# Fitting a minibinder to a DUF433 protein

The binder covers a patch of helices and loops on a DUF433 domain-containing protein from Cyanophyceae. This surface mixes nonpolar leucine, isoleucine, valine and methionine side chains with polar and charged ones, and the 72-residue minibinder lays two helices across it.

Target sequence: MVQATEHLYIVKDEHILGGEPIIKGTRTSVRAIVETWRMGVSPEEIPQGLPHLTLAQVFDALSYYSDHQDEINAYIERNRIPDELIDPLVRDL

Starting binder sequence: SLEDRLDTVIDILAEYKIFLEIKLEQHLRRTGPPDPEAEAARLMRKIDKSIENLATDLLGKVAAEAAAEAAQ

In silico complex, binder last:
């Protein structure tokens, strides 16, 4: 079941990523957008790597994060890749 | 469902690969190596190996969960 949130483009669908906040009509999570932004990719640049997204959707995901930081930070930690699975050279990029 | 869990694994792997490709691109800009195409190819092979290792781990967990549920 798709559940709306207070953010126009952000919904939760129990069948997608266990109900994580996603961009409506996509499988792209708010978490993914926040992590990309934290790597130093500007909101204007994010659609270059995720071309199905508009700038409005990206800003809405970041706005959702601003309102729900503890929730999104928990998803980030829950999905953190264990260091032993990451090639050391890739980790240092 | 099992299908949903497998779809989640695919989504995680695709997302992680995109993140690493972005990091690779930023690395090439930052370091300006003399042969950026060769450096990109070298690092992409390492990225692909990391994705393979993560896929093995995630799929193993899905299989273990499914087996445990079947035994109940």

All structures and outcomes here are computed, and none comes from measurement. Mutations are always in the binder, and each variant is compared with the template, the best design so far.

## 1. T8A

Problem: What happens when T8A shortens a side chain in helix 1?

Solution: The mutation is predicted to weaken binding. T8 rests against target L17, and the alanine variant has no reliable bound structure. Losing threonine's branched shape may loosen that packing.

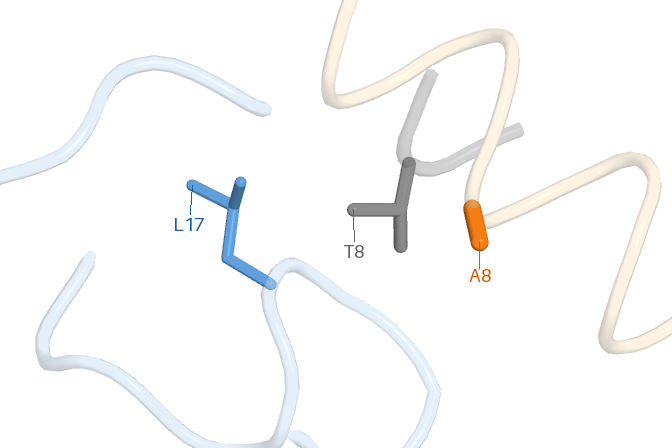
T8A beside target L17, with the old side chain in gray, the new one in orange and the target in blue. Here and below, any dashes link polar atoms that lie close in one sampled model; a bond that most other predictions lack is treated as absent in the text.

## 2. D11N and N53S

Problem: How does D11N in helix 1 fare together with N53S in helix 2?

Solution: The pair is expected to weaken binding, and its placement on the target is uncertain. In the template, D11 forms a salt bridge with target R27, while N53 only grazes target L85. Removing the negative charge is a plausible cause, but neither mutation is tested alone.

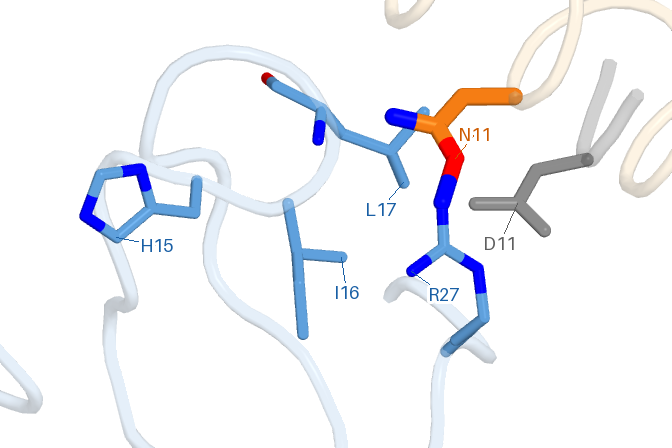
D11N with target H15, I16, L17 and R27.

## 3. I47P

Problem: What does I47P do in helix 2?

Solution: Proline here weakens predicted binding, leaving no dependable model of the complex. I47 makes only marginal contact with target V90, so the cost probably lies in the helix itself, where proline cannot donate a backbone hydrogen bond.

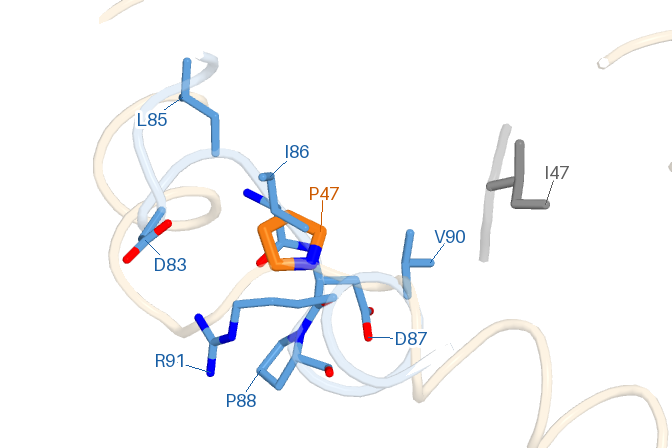
I47P laid onto the template's pose, near target I86, D87 and V90.

## 4. D57Y

Problem: D57Y trades an acid for an aromatic ring in helix 2. What follows?

Solution: Predicted binding stays about the same, so the template stands. Tyrosine keeps the contact with target L85 and also reaches P82. Elsewhere, binder I22 gains target G49 while binder L43 loses target L93, and these shifts may offset one another.

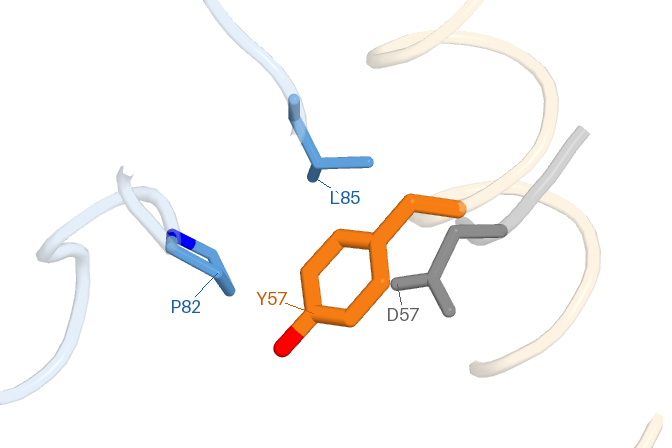
D57Y with target P82 and L85.

## 5. I12M

Problem: How does the more flexible side chain of I12M suit helix 1?

Solution: It makes little difference to modelled binding and is not kept. Both residues merely brush target L17 and N79. Binder I22 and L54 gain packing on target T36 and L85, respectively, but binder L43 leaves target L93 and binder S50 loses its hydrogen bond to the target's D87 backbone.

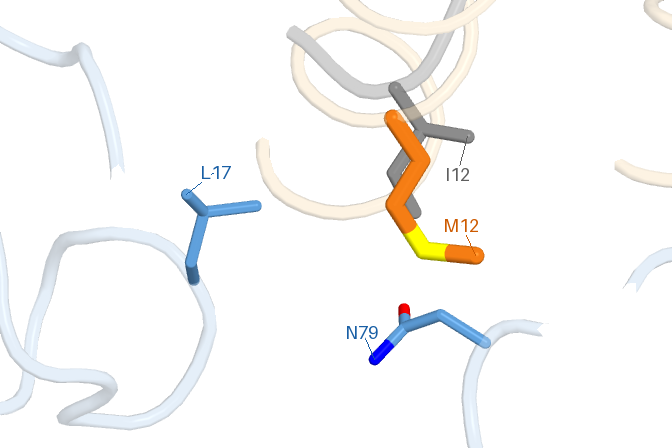
I12M with target L17 and N79.

## 6. E15W and Q26W

Problem: What comes of placing two tryptophans in helix 1, E15W and Q26W?

Solution: Together they are predicted to weaken binding, and no trustworthy bound arrangement emerges. E15 pairs with the positive charge of target R31 and packs against A32, whereas Q26 skims target M39, G40 and V41. A lost salt bridge or added bulk at either site could be responsible.

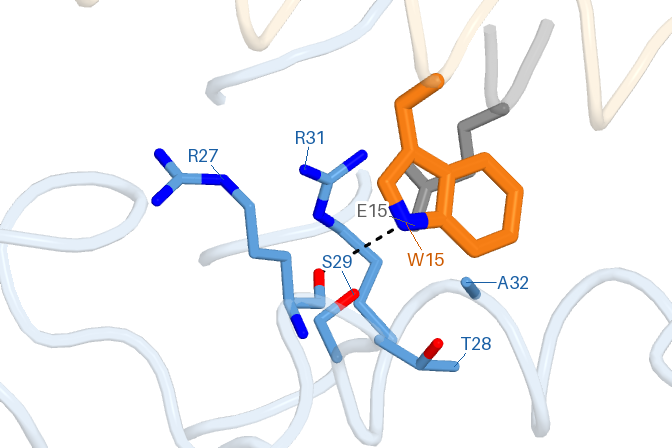
E15W with target R27, T28, S29, R31 and A32.

## 7. T8G

Problem: T8G removes a helix 1 side chain altogether. How does binding respond?

Solution: Binding is computed to weaken. As with alanine, the binder cannot be placed with confidence. Both results suggest that threonine's contact with target L17 matters in this template, and glycine may also make the helix less stable.

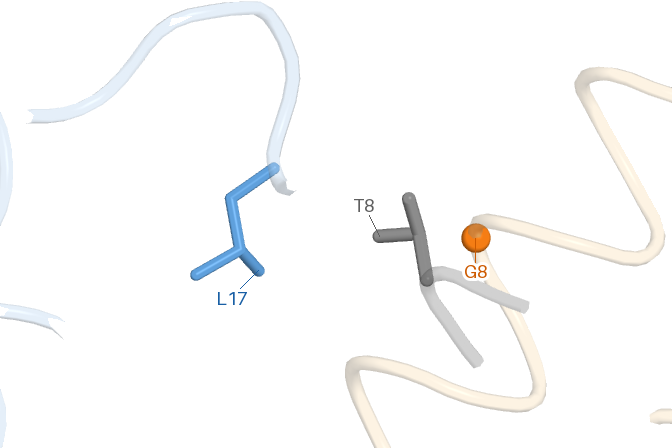
T8G beside target L17.

## 8. K23M

Problem: What is the effect of K23M, which removes a charge from helix 1?

Solution: This variant is predicted to weaken binding. K23 lies against target M39 and L93, nonpolar neighbors that ought to suit methionine, yet the variant yields no reliable complex. The contacts do not explain the result.

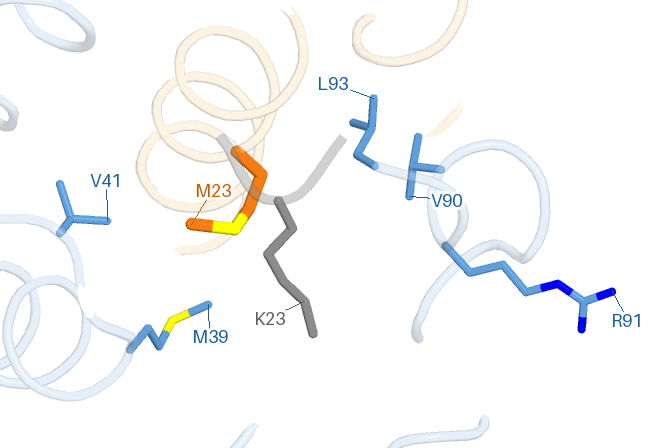
K23M with target M39, V41, V90, R91 and L93.

## 9. Y16Q

Problem: Y16Q replaces a ring in helix 1 with a smaller polar side chain. What happens?

Solution: The mutation is predicted to strengthen binding greatly, and this variant becomes the template. Glutamine packs against target I81, as tyrosine does. Binder S50 gains contact with target I86, while binder L43 loses target L93. Perhaps the slimmer residue lets helix 2 settle better against the target loop.

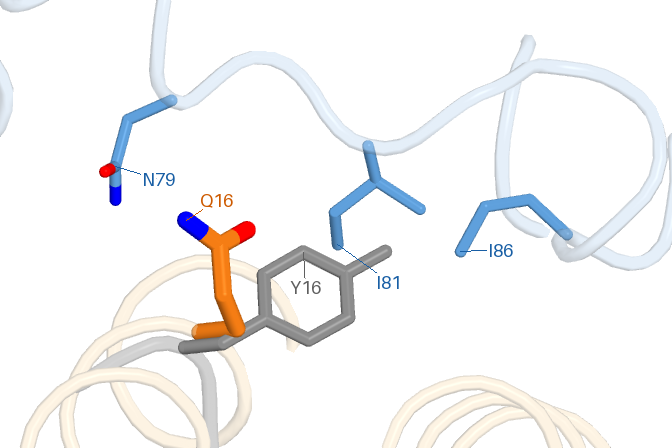
Y16Q with target N79, I81 and I86.

## 10. K46G

Problem: How does the design fare with K46G in helix 2?

Solution: Predicted binding strengthens by a large margin, and K46G joins the template. K46 touches target D87 and L89 and forms a salt bridge with D87, whereas glycine hardly reaches either. Binder D11 and I12 now meet target L17, and binder L43 replaces L20 against target V90. Removing lysine may allow a better overall fit that outweighs the salt bridge.

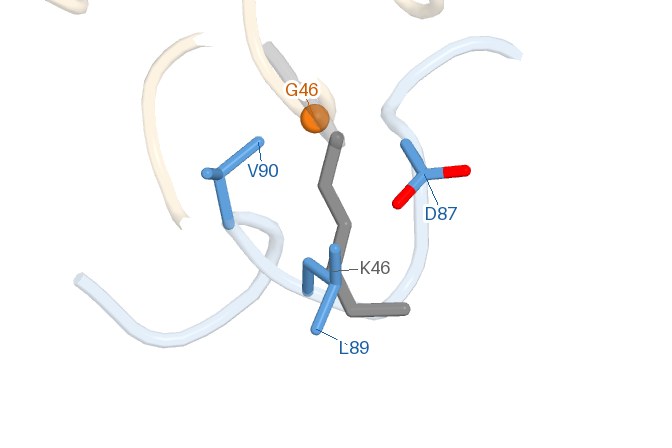
K46G with target D87, L89 and V90.

## 11. I18F and L54I

Problem: What results from combining I18F in helix 1 with L54I in helix 2?

Solution: The combination is predicted to strengthen binding, and both mutations are carried forward. Where I18 only grazes target L50, F18 covers target T36, G49 and L50. I54 retains target I81 and adds L85, although binder I12 loses target L17. Broader nonpolar packing probably helps, but the gain cannot be assigned to either mutation alone.

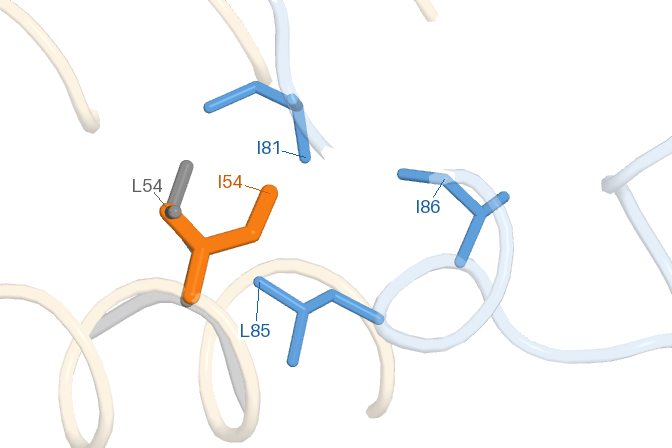
L54I with target I81, L85 and I86.

## 12. F19S

Problem: F19S swaps a large ring for a small polar group in helix 1. What follows?

Solution: Computed binding is essentially unchanged, and F19 stays. Phenylalanine lies across target A32, E35 and M39, while serine scarcely reaches M39. The ring apparently contributes less than its contacts suggest.

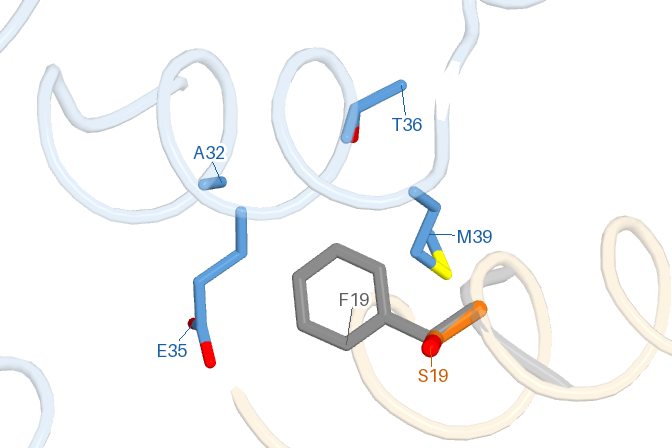
F19S with target A32, E35, T36 and M39.

## 13. E3Q

Problem: What does E3Q do near the beginning of helix 1?

Solution: It leaves predicted binding about level and is not adopted. Neither residue holds a lasting contact with the target, which probably explains the tolerance. A new hydrogen bond from binder E15 to target N79 brings no evident benefit.

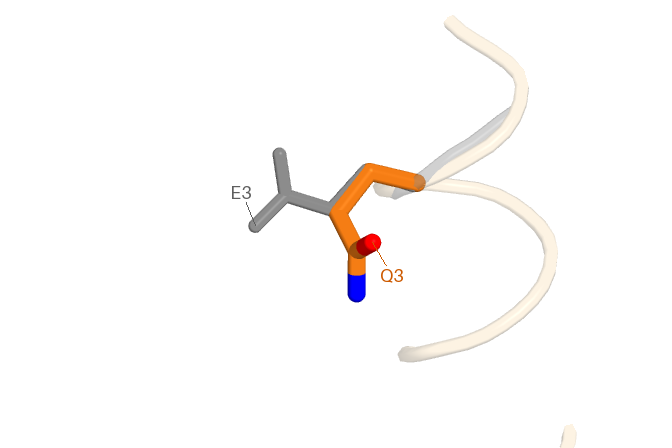
E3Q, with no target residue close enough to be drawn.

## 14. K23L

Problem: How does the current template respond to K23L in helix 1?

Solution: Binding is expected to hold steady, so lysine remains. Leucine preserves the packing against target M39 and L93, and binder E15 gains a hydrogen bond to target N79. A positive charge therefore seems unnecessary here. K23M belongs to an earlier template, so the contrast could reflect either the side chain or its surroundings.

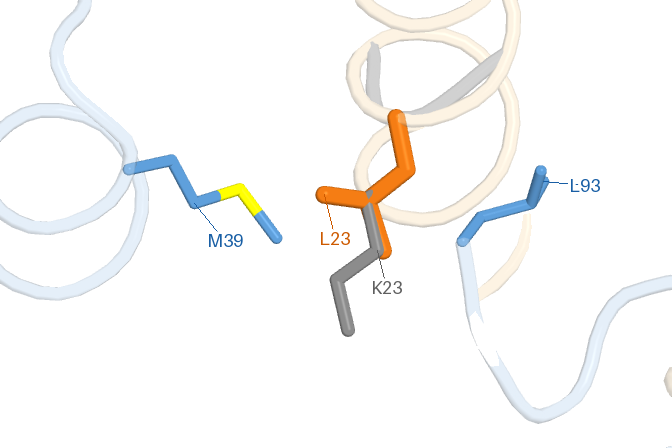
K23L with target M39 and L93.

## 15. F18M

Problem: F18M exchanges a ring in helix 1 for a flexible chain. What is the effect?

Solution: The prediction shows no clear change in binding, and the template keeps F18. Methionine holds on to target L50 but gives up T36 and G49. This suggests that a nonpolar side chain reaching L50 is sufficient.

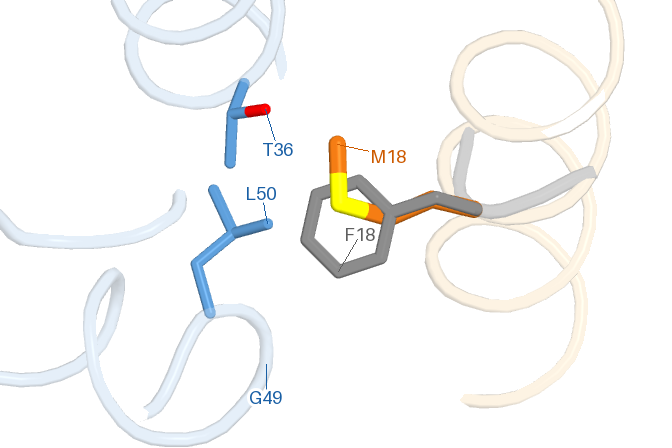
F18M with target T36, G49 and L50.

## 16. F19A and K23R

Problem: What happens when helix 1 carries both F19A and K23R?

Solution: Modelled binding remains much the same, and neither mutation is kept. A19 still touches target M39 but loses A32 and E35, while R23 matches lysine's contacts with target M39 and L93. This agrees with the tolerance of F19S and K23L, though opposing effects cannot be excluded.

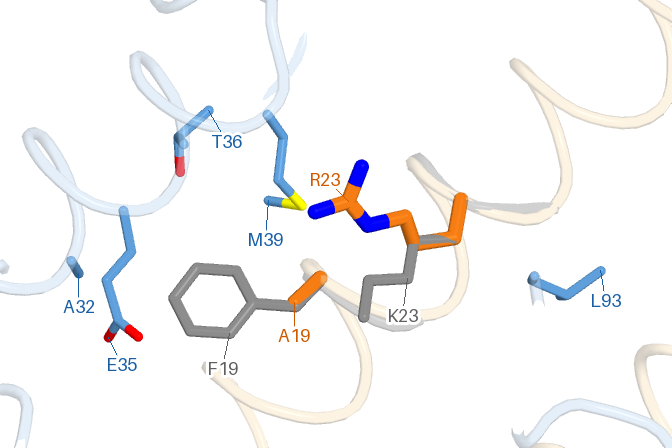
F19A and K23R with target A32, E35, T36, M39 and L93.

## What this target wants from a binder

The best design carries Y16Q, I18F, K46G and L54I, and is predicted to bind far more strongly than the starting one.

Its sequence: SLEDRLDTVIDILAEQKFFLEIKLEQHLRRTGPPDPEAEAARLMRGIDKSIENIATDLLGKVAAEAAAEAAQ

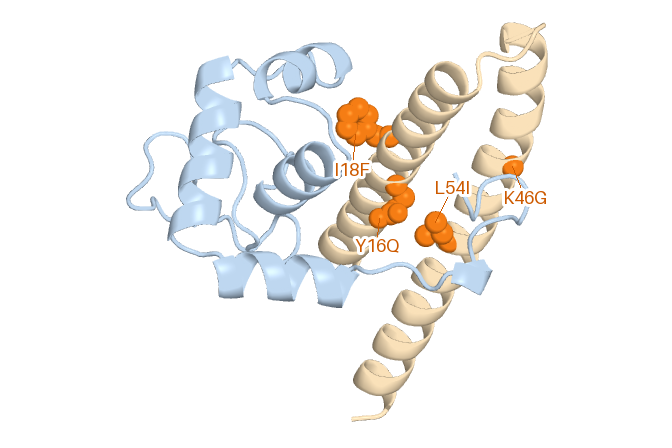
The final complex, with the target in pale blue, the binder in pale orange and side chains that differ from the start as orange spheres.

On helix 1, the predictions favor keeping the acids D11 and E15 opposite target R27 and R31, although each is tested only in a double mutation. They prefer glutamine to tyrosine at binder position 16, beside target I81, and accept phenylalanine or methionine at 18, against target L50. In the final design, position 19 tolerates small residues, while 23 meets target M39 and L93 with lysine, leucine or, alongside F19A, arginine.

On helix 2, the predictions favor glycine over lysine at 46, even at the cost of a salt bridge. They also favor nonpolar I54 against target I81 and L85, at least in combination with F18. Across the two helices, binder D4, Q26, S50 and N53 supply modelled hydrogen bonds whose individual worth is untested.

Judging from the starting template, the predictions argue against alanine or glycine at 8, methionine at 23, proline at 47, and the pairs D11N with N53S and E15W with Q26W. Overall, they appear to reward how well both helices sit on the target more than extra contact from any one side chain.